Mutating a nanobody against ribosomal protein uL29

The starting design is a nanobody that sits against the helices of large ribosomal subunit protein uL29 from a Chloroflexia bacterium. All structures and binding outcomes here are computed predictions, not laboratory measurements.

Target: MNATEIRALDDIQLEGQLTALHGEWRDLRFDEAVGKLTTTSRIREIRRSIARIHTIRTERTLDAALQAGEPIRQKRRERSAPSWKGKKR

Starting design: QVQLQESGGGLEQAGDSLRLSCAASGLTSRYYAIGWFRQAPGKEREFVAYILVAVGVTYYTNSVKGRFTISRDNAKNTVYLQMNSLKPEDTAVYYCARDSNLLSFLNEEDYDYWGQGTQVTVSS

Here is the predicted structure of the unmutated complex.
């Protein structure tokens, strides 16, 4: 799932996806424990997807905090910038 | 082997209702999703609706929200698409597909099994 798809989901829908991913991961671990072949790449995909969902949810929390009115001090790249030209910004 | 079969397509008038079915067989895991896609003549296939079968969470494209409802019958391994308030722009071949990734609902490339399609035609 790419970031655009994750961003199209609300938090309730994302919790549903997390529930299903954790459920599948649990079943895959059980299959390994009883000697069934499992796909290690699928477990890796599940873990990456869980992490990406959490990253997006963290971004939403930060965006909500910014919109709730704390002043935002932007870190500008223009430390150097420009070189030289006096009262340039 | 997983197989999907759509049924229920037909000719309807604008404002009418139609119910599509997607029967699944050969499933090896309870963790999957079913997506509905449609392809109008001369257009690319597009996403319509999605159900995460294990937990029952649903997603819809904006043009069908409030008109279409996706549901499941786990005893029959069948997913339904109830299409109400049909419009001529709903005319397409409708496909169901299985998403075993649980993570992708827009990208048809992530669906591993596809039905053969059922025609829905809505006249004005």
């Amino acid at each position: 799932m790419n970031a655009t798809e994750i961003r199209a989901l609300d938090d309730i829908q994302l919790e549903g996806q997390l529930t299903a991913l954790h459920g599948e991961w649990r079943d895959l671990r059980f299959d390994e424990a009883v000697g069934k072949l499992t796909t290690t790449s699928r477990i890796r995909e599940i873990r990456r997807s869980i992490a990406r969902i959490h990253t997006i949810r963290t971004e939403r929390t930060l965006d909500a905090a910014l919109q709730a009115g704390e002043p935002i001090r932007q870190k500008r790249r223009e430390r150097s910038a420009p070189s030289w030209k006096g009262k340039k910004r | 082997q997983v197989q999907l079969q759509e049924s229920g397509g037909g000719l309807e008038q604008a404002g009418d209702s139609l119910r599509l079915s997607c029967a699944a067989s050969g499933l090896t895991s309870r963790y999957y999703a079913i997506g509905w896609f449609r392809q109008a003549p001369g257009k690319e296939r597009e996403f319509v609706a999605y159900i995460l079968v294990a937990v029952g969470v649903t997603y819809y494209t904006n043009s069908v929200k409030g008109r279409f409802t996706i549901s499941r019958d786990n005893a029959k391994n069948t997913v339904y698409l109830q299409m109400n308030s049909l419009k001529p722009e709903d005319t397409a071949v409708y496909y169901c597909a299985r998403d075993s990734n649980l993570l992708s609902f827009l990208n048809e490339e992530d669906y591993d099994y596809w039905g053969q399609g059922t025609q829905v035609t809505v006249s004005s």

Numbering is sequential along each chain, not an antibody scheme. In CDR1, R30 pairs with target D27 and Y31 rests on the same helix. CDR2 spans target L9 to A20, while CDR3 reaches the target's N-terminus, E24 and R42. Each variant is compared with the reference, the best design so far.

Problem: S100 has a backbone hydrogen bond to target R42, and L103 grazes target M1, E5, L21, E45 and S49. With S to R at position 100 and L to G at 103, is the nanobody predicted to hold on as well as before?

Solution: Yes, and even better, so this becomes the reference. R100 only brushes target R42, and G103 makes faint contacts, leaving the gain unexplained.

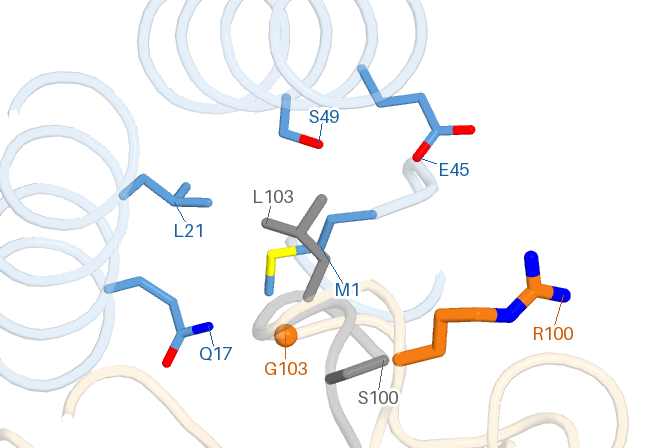
L103G and S100R near target M1, Q17 and E45, with old side chains gray, new ones orange and target residues blue. Each close-up shows one of several predicted models, with close polar atoms joined by dashes; the text follows the consensus of the predictions, so the two can differ.

Problem: Y31 packs against target A20, G23, E24 and D27, and Y59 against target A8 and L9. Would Y to K at both positions be a predicted gain or loss for binding?

Solution: A large loss. No reliable pose emerges, perhaps because lysines replace broad ring contacts poorly.

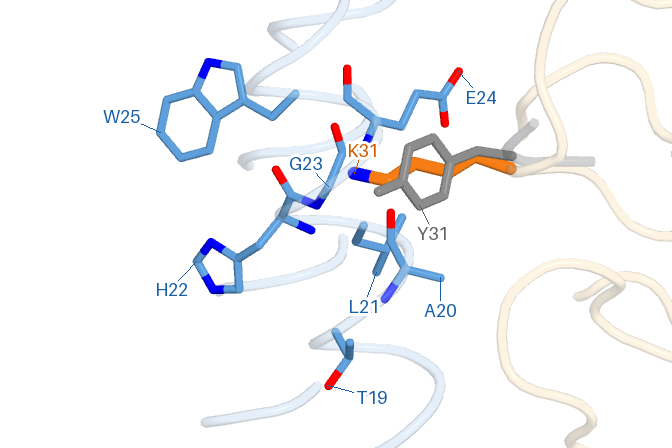
Y31K, overlaid on the earlier pose, near target A20, G23 and E24.

Problem: Y50 hydrogen-bonds to target Q17, and N101 skims target R42 and E45. Predict the consequence of Y to R at position 50 and N to F at 101 for target engagement.

Solution: Probably little change, and the reference stays. R50 preserves the hydrogen bond. F101 reaches target A20 while L52 leaves it, which may be an even trade.

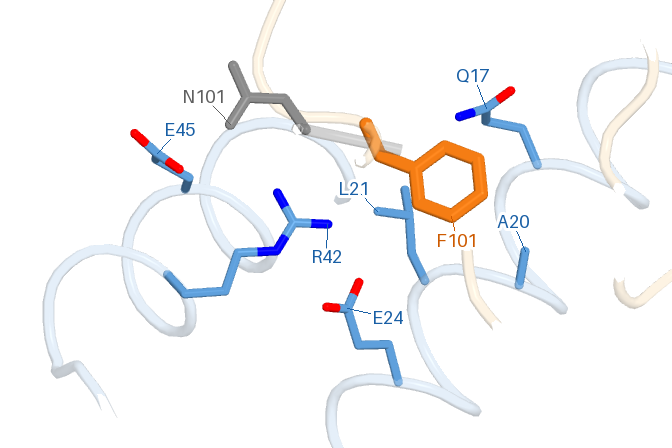
N101F near target A20, L21 and E24.

Problem: The same residues, facing target Q17 and R42, change again: Y to G at position 50 and N to E at 101. Is the modelled hold as good as before?

Solution: No, it is weaker. E101 forms a salt bridge with target R42, but G50 has no lasting contact. The new charge pair apparently cannot offset the missing Q17 bond and other lost contacts.

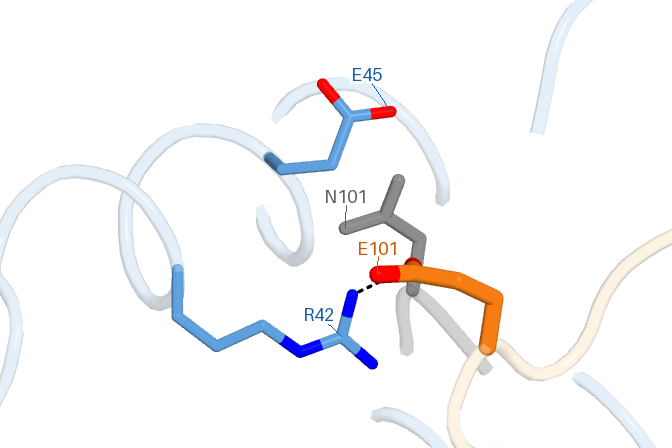
N101E beside target R42 and E45.

Problem: Y31 covers target A20 to D27, and L102 packs against target A20, L21 and E24. Would Y to H at position 31 with L to K at 102 be an expected gain or loss?

Solution: A large loss, with no dependable pose. A smaller ring, or a charge beside nonpolar target L21, could be responsible.

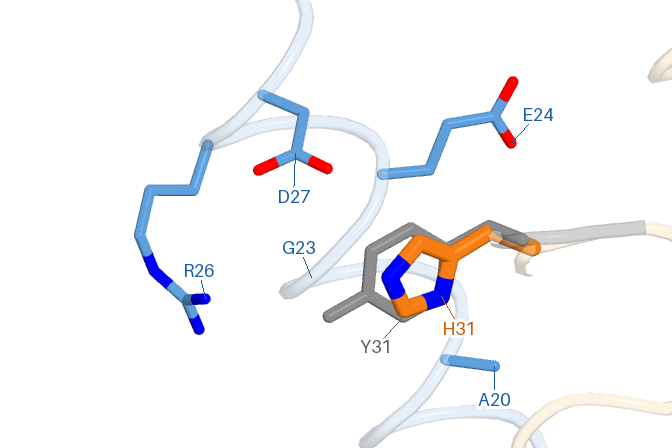
Y31H, overlaid on the earlier pose, near target G23, E24 and D27.

Problem: V55 lies on target G16, T19 and A20, and L102 on target A20, L21 and E24. Predict the effect of V to I at position 55 and L to Y at 102.

Solution: Probably far weaker engagement. The complex has no convincing pose; both side chains grow and may crowd the helix.

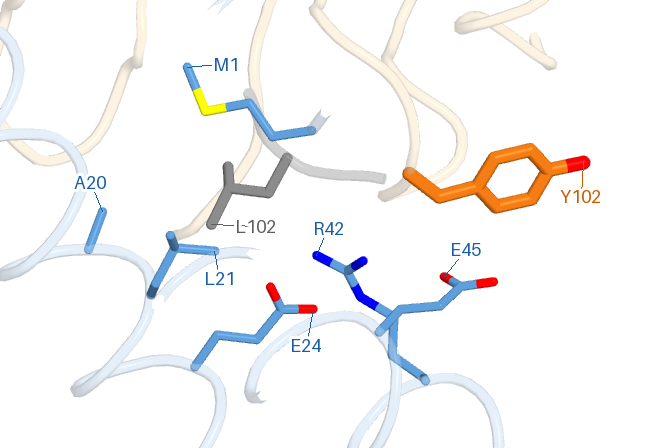
L102Y, overlaid on the earlier pose, near target A20, L21 and E24.

Problem: Y31 rests around target G23, and Y50 bonds to target Q17. With Y to T at position 31 and Y to W at 50, is the predicted hold maintained?

Solution: No, it is far weaker, and the pose is uncertain. Threonine may cover too little helix, and tryptophan lacks tyrosine's hydroxyl.

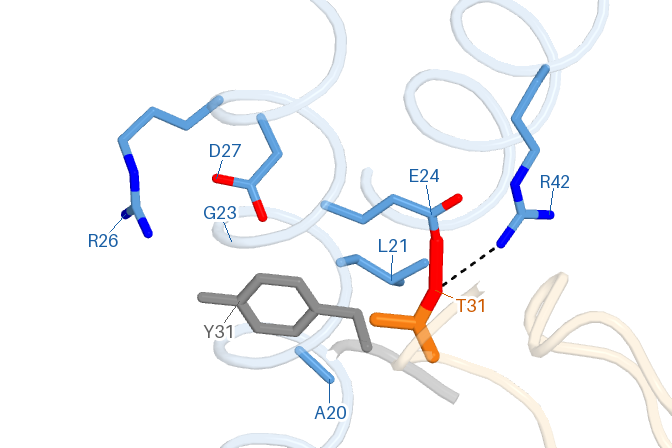
Y31T near target A20, G23, E24 and D27.

Problem: S104 hydrogen-bonds to the backbone of target M1, while L106 contacts target E5 through packing and a backbone bond. Would S to Y at position 104 and L to I at 106 be a computed gain or loss?

Solution: A large loss. No trustworthy pose appears; added bulk or altered branching may disturb the loop.

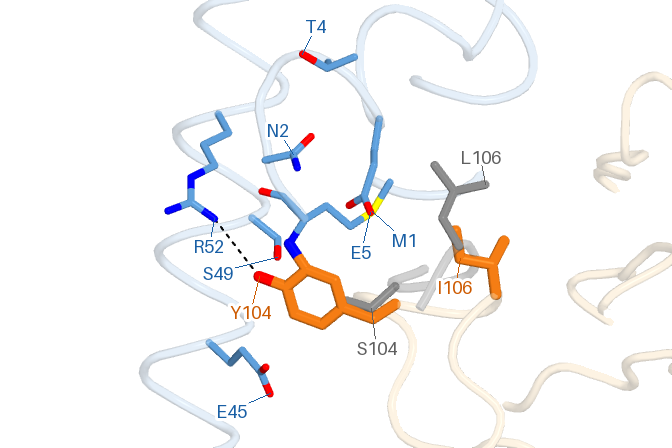
S104Y and L106I near target M1, T4 and E5.

Problem: Y31 lies around target G23, and S104 bonds to target M1. Predict the consequence of Y to V at position 31 and S to K at 104.

Solution: Probably much weaker engagement, without a settled pose. Losing the ring is a plausible cause, though lysine may contribute.

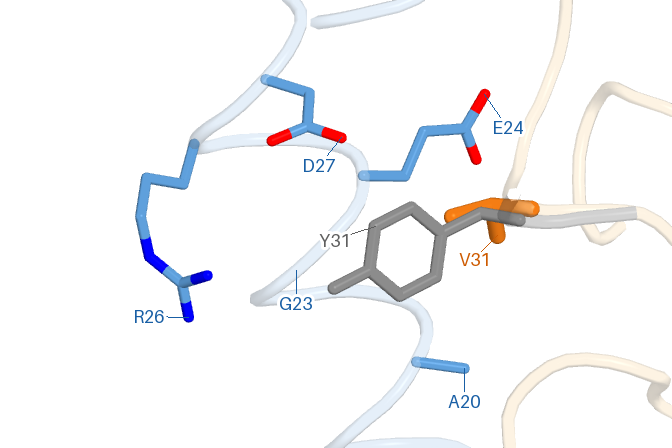
Y31V, overlaid on the earlier pose, near target A20, G23 and D27.

Problem: L52 packs against target Q17 and A20, and G103 grazes target M1, E5 and Q17. With L to N at position 52 and G back to L at 103, is the expected hold as good?

Solution: Yes, and even better, making this the reference. N52 hydrogen-bonds to target Q17, a natural pairing of amides. L103 packs against target M1, E45 and S49 and bonds backbone to backbone with M1. Either mutation could supply the gain.

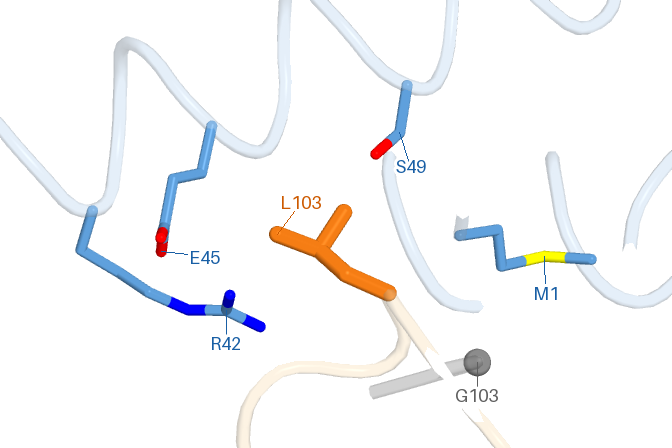
G103L near target M1, E45 and S49, with the old binder overlaid on the new pose.

Problem: L103 touches target M1, E45 and S49, and F105 touches target M1, E5 and L9. Would L to W at position 103 and F to D at 105 be a predicted gain or loss?

Solution: A large loss, with no reliable pose. Tryptophan may be too bulky, and aspartate would probably repel target E5.

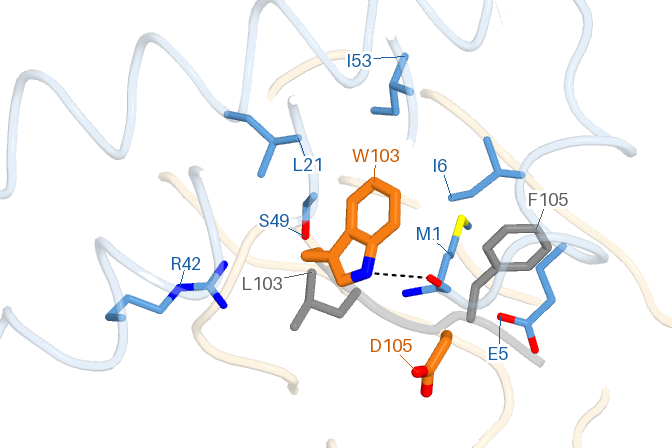
L103W and F105D near target M1, E5 and S49.

Problem: Y31 packs from target A20 to D27, and S104 now hydrogen-bonds to target E5. Predict the effect of Y to K at position 31 and S to K at 104.

Solution: Probably weaker engagement. K31 forms a salt bridge with target D27, and K104 with target E45. However, K31 approaches positively charged target R26, and CDR3 loses backbone bonds. These costs and the missing ring seem to outweigh the bridges.

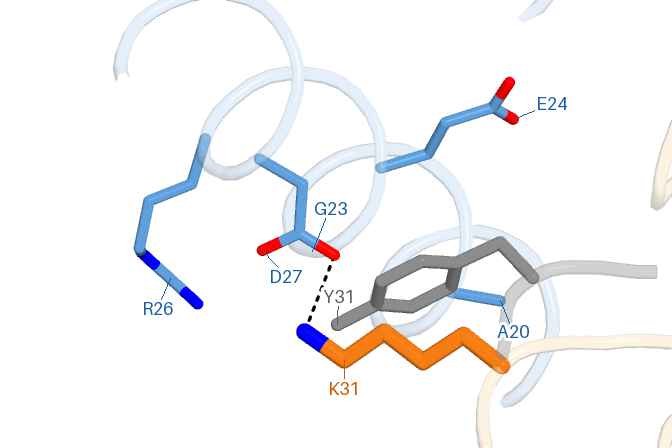
Y31K near target E24, R26 and D27.

Problem: Y50 bonds to target Q17, and L103 meets target M1, E45 and S49. With Y to G at position 50 and L to Y at 103, does the modelled hold persist?

Solution: It weakens. G50 makes no stable contact, and Y103 packs against target M1 and L21 without the backbone bond. Either lost hydrogen bond could matter.

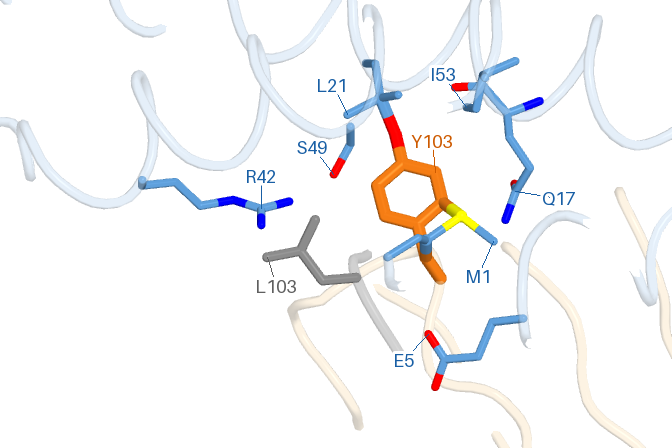
L103Y near target M1, L21 and S49.

Problem: Starting from those same contacts with target Q17, M1, E45 and S49, would Y to H at position 50 and L to R at 103 be an expected gain or loss?

Solution: A loss. R103 keeps the backbone bond and adds a salt bridge with target E45, but H50 has no steady partner. Histidine may be too short to reach target Q17.

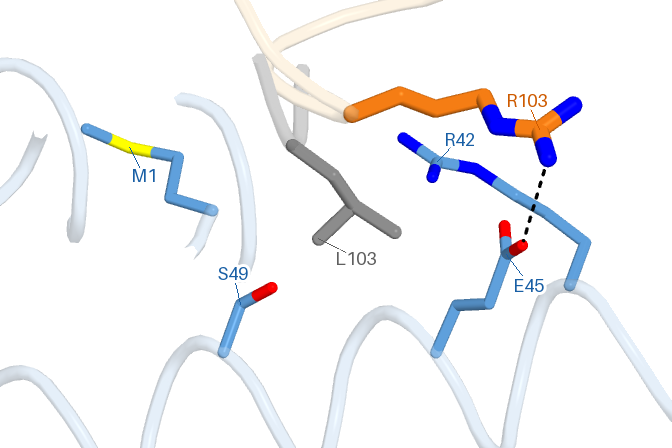
L103R near target M1, R42 and E45.

Problem: Y50 bonds to target Q17, while F105 packs against target M1, E5 and L9 and has a backbone bond to E5. Predict the consequence of Y to Q at position 50 and F to L at 105.

Solution: Probably far weaker engagement. Q50 scarcely reaches target Q17. L105 retains the backbone bond and target L9, but L103 loses its bond to target M1. The missing Q17 bond may contribute.

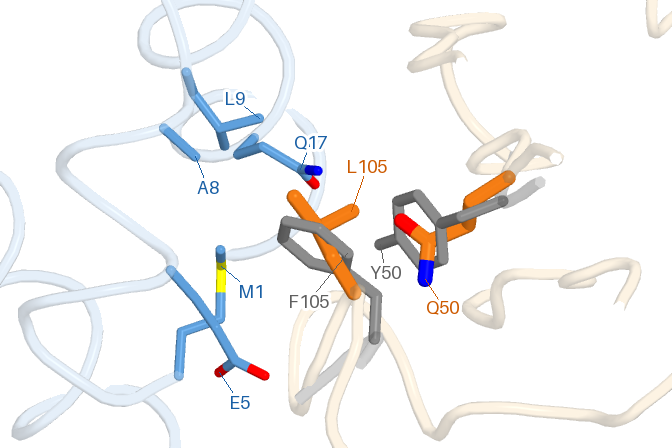
F105L and Y50Q near target E5, L9 and Q17.

Problem: F105 lies on target M1, E5 and L9, whereas D110 has no steady contact. With F to L at position 105 and D to E at 110, is the predicted hold as good as before?

Solution: Yes, and even better, so this becomes the reference. L105 packs against target E5 and L9, while E110 stays off the target. Y31 gains a hydrogen bond to target D27, and R100 a salt bridge with target E24, suggesting a favorable shift in pose. It also casts suspicion on Q50 in the previous variant.

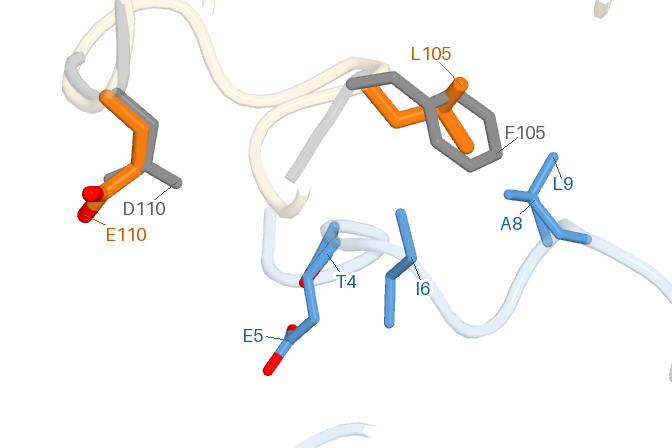
F105L and D110E with target E5, A8 and L9, the old binder overlaid on the new pose.

Problem: Y50 bonds to target Q17, and L103 now packs against target I6, S49, R52 and I53. Would Y to R at position 50 and L to E at 103 be a computed gain or loss?

Solution: A large loss, with no credible pose. R50 was tolerated earlier, so the likelier cause is a charged glutamate among the target's isoleucines.

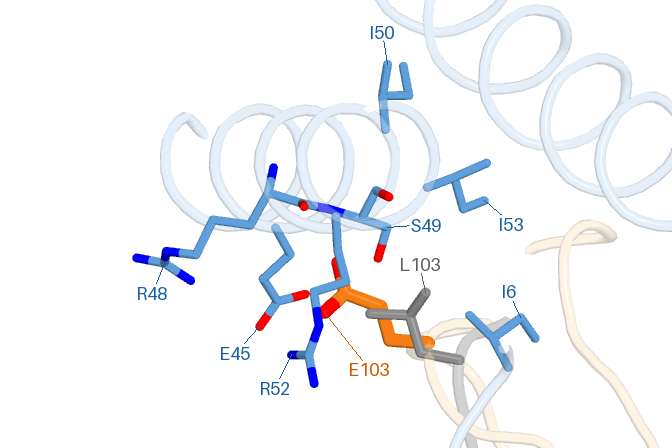
L103E, overlaid on the earlier pose, near target I6, S49, R52 and I53.

The best design overall carries L to N at position 52, S to R at 100, F to L at 105 and D to E at 110. It is predicted to bind far better than the start, with a confidently modelled interface.

Final design: QVQLQESGGGLEQAGDSLRLSCAASGLTSRYYAIGWFRQAPGKEREFVAYINVAVGVTYYTNSVKGRFTISRDNAKNTVYLQMNSLKPEDTAVYYCARDRNLLSLLNEEEYDYWGQGTQVTVSS

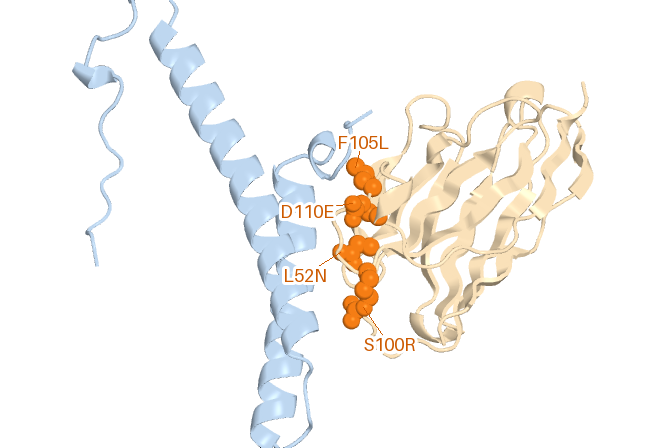
The final complex, target pale blue and nanobody pale orange, with side chains that differ from the start as orange spheres.

Because the mutations come in pairs, lessons about single positions are inferences. The predictions favor tyrosine at 31 lying over target G23, beside the salt bridge from R30 to target D27. They favor hydrogen-bonding partners for target Q17: tyrosine at 50, where arginine can be tolerated, and asparagine at 52. V55, V57 and Y59 supply packing from target A8 to A20.

In CDR3, they favor arginine at 100 reaching target E24, and leucines at 102, 103 and 105 against target L21, I6 and I53, and L9, respectively, although glycine at 103 is workable. They disfavor replacing Y31, losing the bond from position 50, putting charges or larger rings at the leucine sites, enlarging S104, and trading packing or hydrogen bonds for salt bridges.